# Mutating a minibinder against a Eubacteriales FHA domain-containing protein

Target sequence: MTYVNNTHTMRVTRSLAMSSELSGAMICVRGAAVGKMIMLPSDKRMIVGRDSSVCNYAVSGLKVSRKHLEITYIGAMNKYRVVDYSSNGTFIGNHERLKKNYEYYLEPRTELKLGNSENIYKLK

Starting binder: QQQQLEQQYFRLGRRSIALVLKVKALIRKKMVYEMKAQAGKATAADQRRNQRYAARWFKYDRRLDRVLRQLARVDRQLEQVQRQQQQQQQQ

Predicted complex (target, then binder):
Amino acid sequence: MTYVNNTHTMRVTRSLAMSSELSGAMICVRGAAVGKMIMLPSDKRMIVGRDSSVCNYAVSGLKVSRKHLEITYIGAMNKYRVVDYSSNGTFIGNHERLKKNYEYYLEPRTELKLGNSENIYKLK
Amino acid sequence: QQQQLEQQYFRLGRRSIALVLKVKALIRKKMVYEMKAQAGKATAADQRRNQRYAARWFKYDRRLDRVLRQLARVDRQLEQVQRQQQQQQQQ
């Protein structure tokens, strides 16, 4: 049995996860909406926040801004473009705060905290 | 010891693929539910099924996270062995 590096196995696992490239998704893993899945069509900007009149998906919570972030699934890259617009922040990883108004390209399985730990979504 | 690490890497790799397929199947079922719910056509039975799908998704997703961390650890161990072999050959 020959050595197969981590990049090859991860590439195969990632490819299987992406057999449906028409849509990404995010799933609520903590908060009032636990278990809810939000579809993120490829290349469509989705606005997320408390104000349903300006957002494609409304999230409740005192720490969530009216227009909190935008997220776009980039099917060709298998990544999510995220821009934070919030007052209380969008956090990834080990509480790393995204710089407001900057574009980030996030990997599948990244967890996003909207303002605090009351609203956490995991990218598909 | 390199052979043992390689065998572990292959085993974890196969397990990760199986878990990805289970996670994807559950995501597809949840997408069907969400479309029904948005159209106002989700029944109480649909909602109960989706709650079960969510519970299963959490189970398999956590397991997949664990397997991926184990793969990363084994990969680092294989890199360390390879560097040690290169250093010994150069001395």

The site on this FHA domain-containing protein lay largely on strands. These carried the target's hydrophobic Ile27, Val29, Met37 and Met39, along with its charged Arg109, Glu111 and Lys122. The target's loops contributed Val34, Lys124 and N-terminal residues such as Tyr3, and a helix supplied Leu16. The 91-residue binder met this surface with two helices.

All structures and binding effects described here came from calculation, not experiment. Each round applied mutations to the running best and compared the variant with it.

## Round 1: Asp75Ser

Asp75Ser was predicted to be helpful. In the binder's second helix, Asp75 had only grazed the target's Asn6, and Ser75 made no lasting contact. Removing a charge that had no salt-bridge partner may have eased the approach to the target, but the contacts did not explain the gain. This variant became the running best.

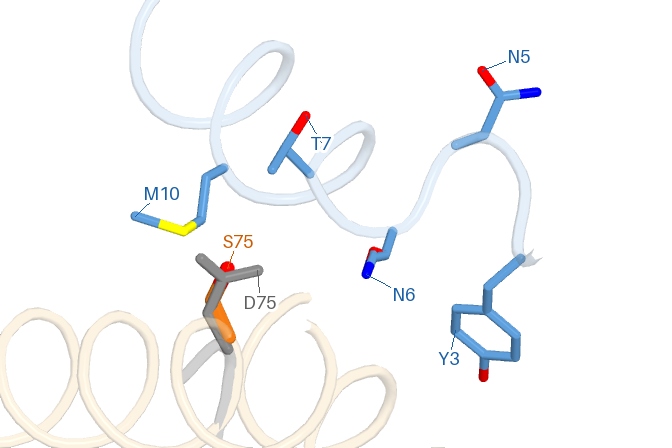
Asp75Ser near the target's Tyr3, Asn5 and Asn6, with the old side chain in gray, the new one in orange and target residues in blue. These views use one predicted model apiece and draw its polar contacts as dashes; the discussion ignores those that don't recur across predictions.

## Round 2: Lys30Gln + Met31Leu

Predicted affinity was much lower with Lys30Gln + Met31Leu, and both were dropped. In the first helix, Lys30 had hydrogen-bonded to the backbone of the target's Gly35 and rested against its Met37. Gln30 kept only the packing. Met31 had reached the target's Ser23, Met37 and Lys124, whereas Leu31 lay against Met37 and Met39.

Farther away, the binder's Trp57 exchanged the target's Val29 for Lys124, its Phe58 left the target's Val34, and its Glu34 left Met39. A branched leucine may have fitted less well than a flexible methionine, though neither mutation was tested alone.

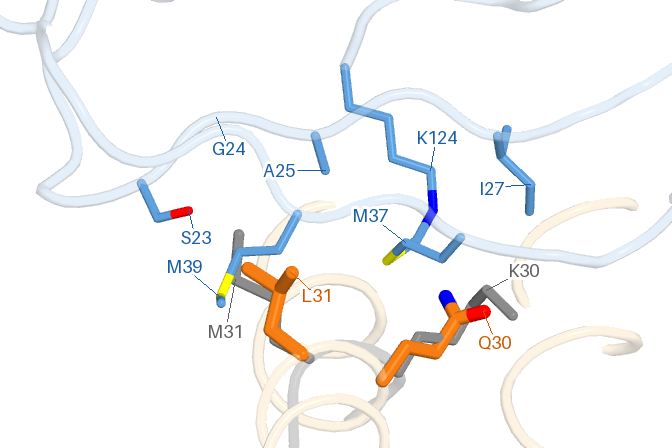
Lys30Gln + Met31Leu beside the target's Ser23, Met37, Met39 and Lys124.

## Round 3: Ser16Tyr

The calculation strongly disfavored Ser16Tyr, which was not retained. Ser16, in the first helix, had formed a hydrogen bond with the target's Thr13. With tyrosine there, the binder could not be placed reliably. A large ring may have been hard to accommodate in this particular arrangement, where the serine lay close to the target.

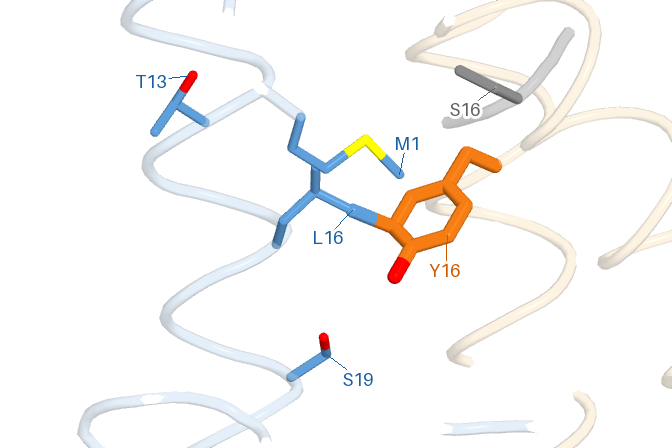
Ser16Tyr with the target's Met1, Thr13, Leu16 and Ser19.

## Round 4: Ala54Leu

Ala54Leu reduced predicted binding, so the running best stood. Ala54, in the second helix, had just brushed the target's Gly35. Leu54 packed against that glycine, and the binder's Lys24 gained contacts with the target's Ser20 and Glu21.

However, the binder's Phe58 lost Gly35, and its Glu34 lost both a salt bridge to the target's Lys36 and packing on Met39. Glycine has no side chain to bury, so the added bulk probably displaced neighbors for little return.

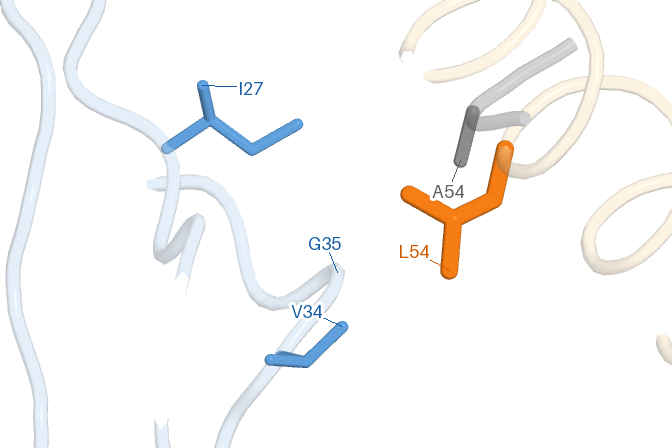
Ala54Leu next to the target's Ile27, Val34 and Gly35.

## Round 5: Val20Ile + Leu64Gln

Val20Ile + Leu64Gln was predicted to be very harmful and was discarded. Val20, in the first helix, had nestled against the target's Leu16 and Ala17, while Leu64, in the second, had lain against its Arg109. The variant gave no trustworthy model of the complex. Isoleucine might have crowded the first contact, or polar glutamine might have been a poor partner for the arginine's hydrocarbon stem, but the two effects could not be separated.

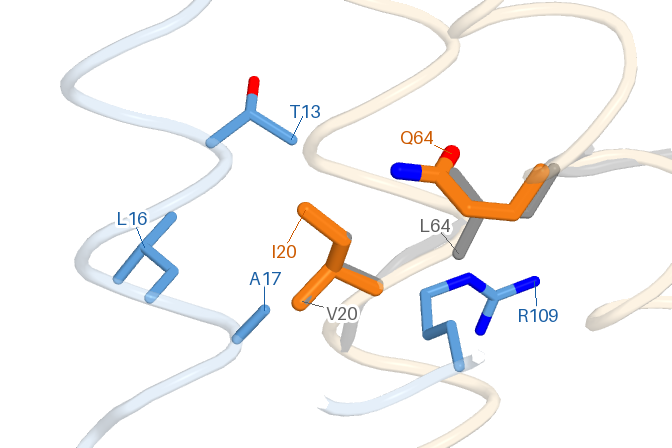
Val20Ile + Leu64Gln laid onto the earlier design's pose, with the target's Leu16, Ala17 and Arg109.

## Round 6: Lys30Met + Phe58Leu

Predicted binding improved with Lys30Met + Phe58Leu. Met30 gave up the lysine's hydrogen bond to the target's Gly35 but stayed against Met37, a natural partner for a flexible, nonpolar side chain. Phe58 had covered the target's Val29, Val34 and Gly35, while the smaller Leu58 touched only Val29.

The binder shifted, bringing its own Ile27 against the target's Ile27 and breaking its Glu34 salt bridge to the target's Lys36. A better hydrophobic fit may have outweighed the polar losses, with the credit belonging to the pair. Since Met30 and Gln30 both lacked the Gly35 bond, its loss alone seemed unlikely to explain round 2. Both mutations entered the running best.

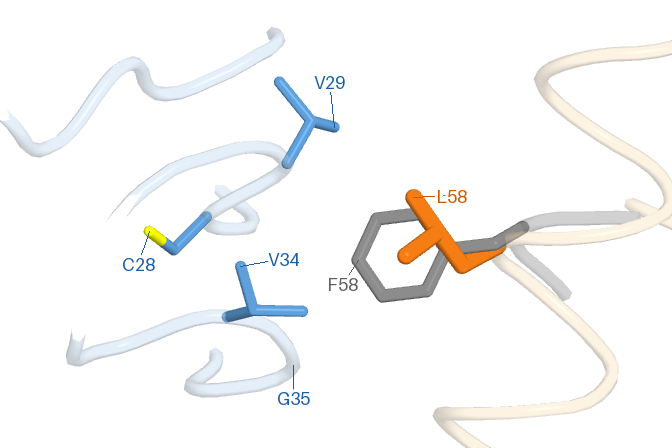
Phe58Leu facing the target's Val29, Val34 and Gly35.

## Round 7: Glu34Tyr + Ala54His

Glu34Tyr + Ala54His was heavily disfavored by the calculation and went no further. The binder's Glu34 had packed on the target's Met37 and Met39, and Ala54 had sat at the edge of contact with Gly35. No dependable binding arrangement emerged for the variant. Crowding at position 54 would be consistent with the leucine result, but the tyrosine could equally have been responsible.

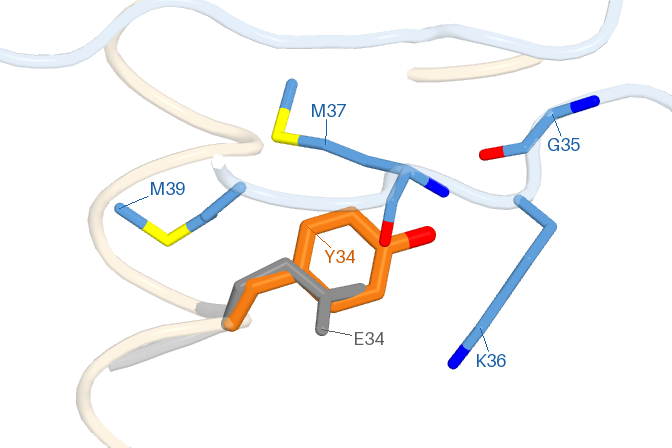
Glu34Tyr laid onto the earlier design's pose, near the target's Lys36, Met37 and Met39.

## Round 8: Arg62Leu

Arg62Leu left predicted binding essentially unchanged and was not adopted. Arg62, in the second helix, had only skimmed the target's Val29, and Leu62 found no steady partner. The binder moved and its Val20 picked up the target's Leu16, with no net benefit. Position 62 appeared too peripheral for its charge to matter much.

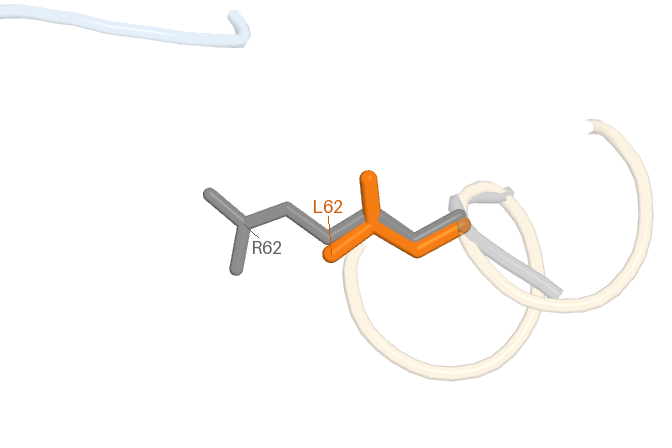
Arg62Leu with the old binder laid onto the new pose and no target residue close enough to draw.

## Round 9: Glu34Gln + Asp61Ser

With Glu34Gln + Asp61Ser, predicted affinity fell sharply, and the pair was rejected. The binder's Glu34 had rested on the target's Met37 and Met39. Asp61, in the second helix, had formed salt bridges with the target's Arg109 and Lys122 and also packed against that lysine. The variant's position on the target was left uncertain.

Glutamine preserves glutamate's shape, whereas serine has neither the charge nor the reach of aspartate, which made Asp61Ser the likelier cause. That remained an inference, especially as both variants that replaced Glu34 fared badly.

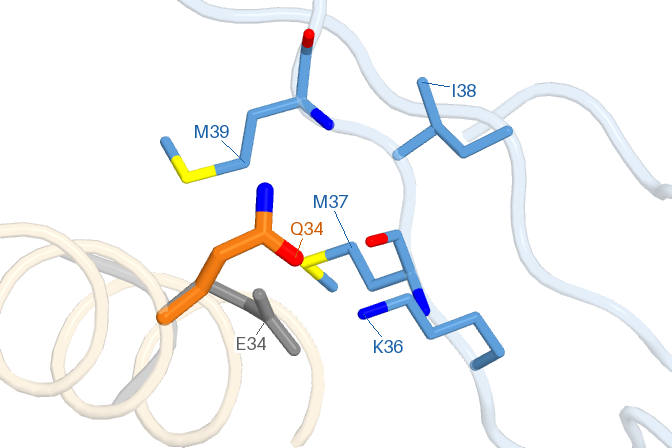
Glu34Gln laid onto the earlier design's pose, alongside the target's Lys36, Met37 and Met39.

## Round 10: Arg28Glu + Asp65Asn

Arg28Glu + Asp65Asn was predicted to be harmless but no help, leaving the running best in place. In the first helix, Glu28 lost the hydrogen bond that Arg28 had made to the target's Ser20. In the second, Asp65 had formed salt bridges with the target's Arg109 and Lys122 while sitting near the like-charged Glu111. Asn65 held the same basic residues through hydrogen bonds.

Relief from repulsion may have offset the lost attraction. As the binder shifted, though, its Asp61 came near the target's Glu111, and its Ala54 settled against Gly35.

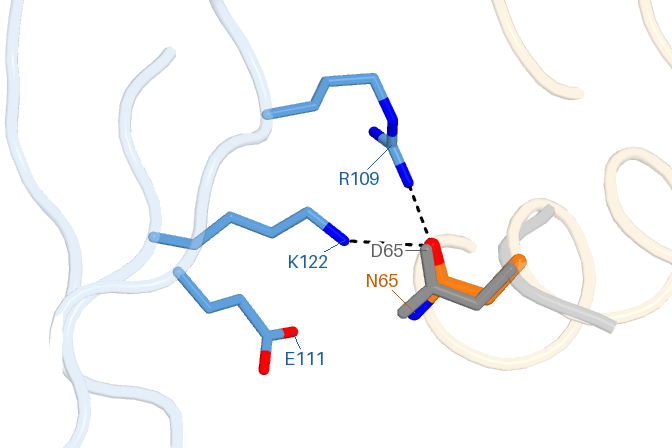
Asp65Asn among the target's Arg109, Glu111 and Lys122.

## Round 11: Ser16Tyr + Trp57Tyr

The calculation favored Ser16Tyr + Trp57Tyr. In the second helix, the binder's Tyr57 covered the target's Ile27 and Val29, as Trp57 had. The pose changed, and the binder's Leu58 now reached the target's Val34. The smaller ring may have let the helix sit more snugly, although this mutation was not isolated.

Neither serine nor tyrosine at position 16 held a steady contact here. Unlike in round 3, Ser16 had no bond to the target's Thr13 left to lose, which may be why tyrosine was now tolerated. The pair was carried into the running best.

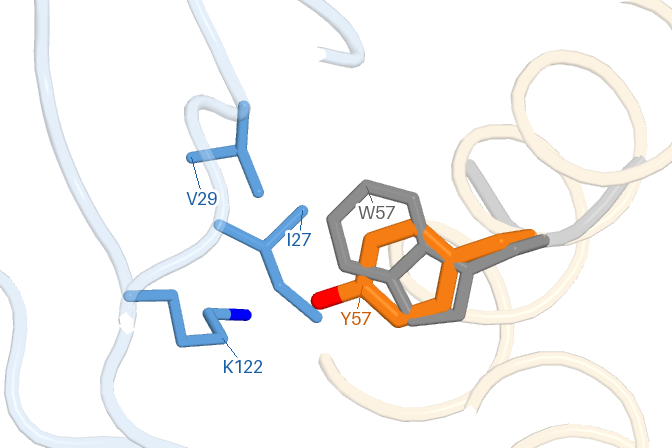
Trp57Tyr with the old binder laid onto the new pose, by the target's Ile27, Val29 and Lys122.

## Round 12: Glu6Leu + Leu71Ile

Predicted affinity stayed about level with Glu6Leu + Leu71Ile, and neither was kept. Glu6, in the first helix, had hydrogen-bonded to the target's Tyr3, and Leu71, in the second, had packed on its Met1. Both contacts disappeared as the binder repositioned, suggesting that they contributed little.

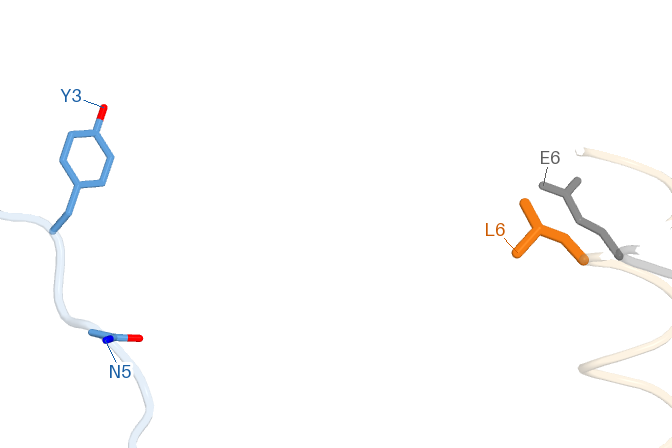
Glu6Leu near the target's Tyr3 and Asn5.

## Round 13: Gly13Tyr + Leu58Ile

Gly13Tyr + Leu58Ile was neutral in the calculation, so the running best was unchanged. Position 13, in the first helix, had no stable partner before or after. Despite a change in pose, Ile58 met the target's Val29 and Val34 just as Leu58 had, so this nonpolar patch seemed to accept either isomer.

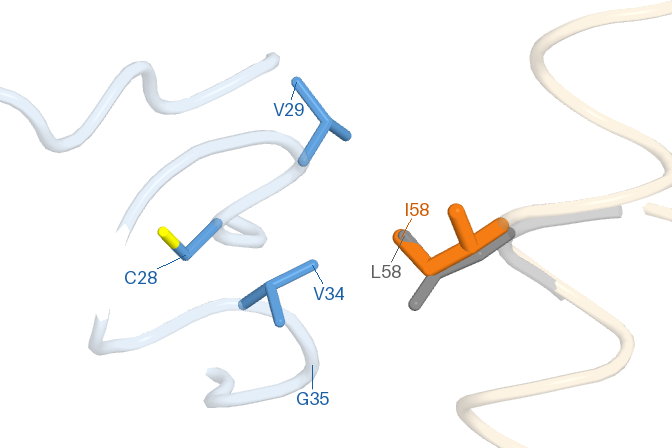
Leu58Ile against the target's Val29 and Val34.

## Round 14: Tyr57Asn

Predicted affinity was lower for Tyr57Asn, and the tyrosine stayed. The binder's Tyr57 had lain across the target's Ile27 and Val29, whereas Asn57 made only glancing contact with the target's Ile27 and Lys124. The binder's Met31 also lost Lys124.

New salt bridges, from the binder's Lys24 to the target's Glu21 and from its Asp61 to Lys124, did not compensate. A short, polar side chain probably left exposed a hydrophobic surface that either aromatic ring had covered.

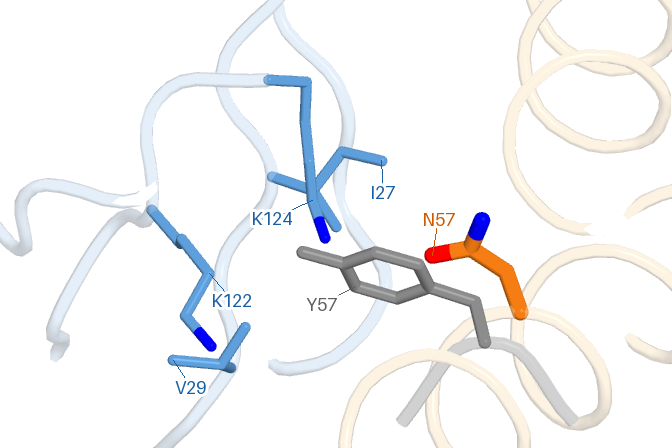
Tyr57Asn with the target's Ile27, Val29, Lys122 and Lys124.

## Round 15: Gly13Leu

Gly13Leu made no appreciable difference to predicted binding and was set aside. The binder shifted, but Leu13, like the glycine and tyrosine before it, formed no persistent contact. Extra hydrophobic bulk here apparently had nothing to hold on to.

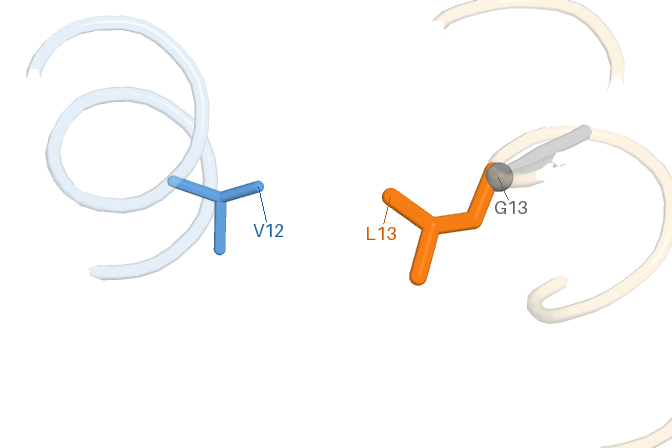
Gly13Leu with the old binder laid onto the new pose, near the target's Val12.

## Round 16: Leu78Ile

Leu78Ile was predicted to be neither helpful nor harmful and was not taken up. Leu78, in the second helix, had leaned on the target's Tyr3, and Ile78 lost that contact as the pose altered. As in round 12, a contact with the target's N-terminus appeared dispensable.

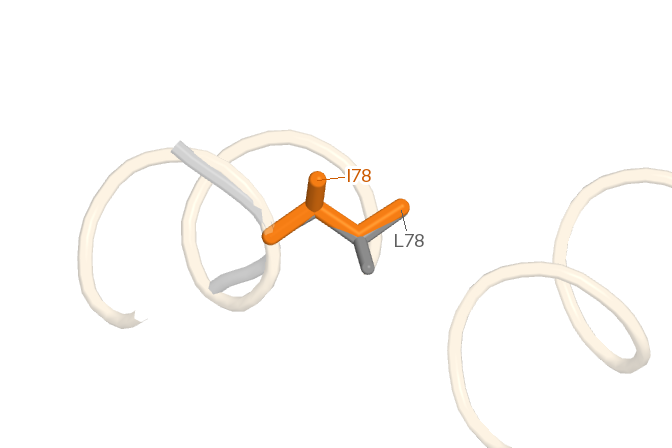
Leu78Ile with the old binder laid onto the new pose, where no target residue is near enough to show.

## The best design and what the target wants

The best design came from round 11 and carried Ser16Tyr + Lys30Met + Trp57Tyr + Phe58Leu + Asp75Ser. Its predicted binding was far better than that of the starting binder, and its interface was modelled with confidence.

Final binder: QQQQLEQQYFRLGRRYIALVLKVKALIRKMMVYEMKAQAGKATAADQRRNQRYAARYLKYDRRLDRVLRQLARVSRQLEQVQRQQQQQQQQ

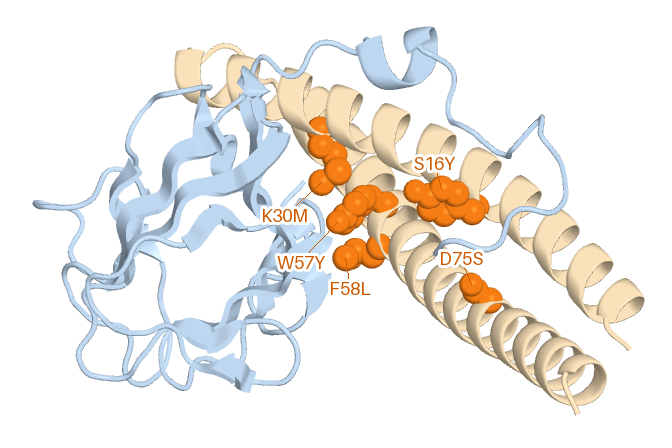
The whole final complex, with the target in pale blue, the binder in pale orange and side chains that differ from the start as orange spheres.

The predictions favored close hydrophobic coverage of the target's strands. In the first helix, the binder's Ile27 met the target's Ile27 and Lys124, while its Met30, Met31, Glu34 and Met35 together covered the target's Met37 and Met39. In the second helix, the calculation preferred an aromatic ring at position 57 over the target's Ile27 and Val29, with leucine or isoleucine at 58 against Val29 and Val34.

Beside that patch, the target's Arg109 and Lys122 appeared to want an acidic partner at binder position 61, with Leu64 packed against the arginine. Position 65 accepted aspartate or asparagine, and serine was favored over aspartate at 75. Binder positions 6, 13, 62, 71 and 78 were indifferent to the substitutions tried.

The predictions argued against added bulk at binder position 54, a small polar residue at 57, and tyrosine at 16 while that position still bonded to the target's Thr13. They also advised caution in replacing the binder's Val20, Met31, Glu34, Asp61 or Leu64, although that evidence came only from paired mutations. New contacts were not enough by themselves to raise predicted affinity when existing hydrophobic packing was lost in exchange.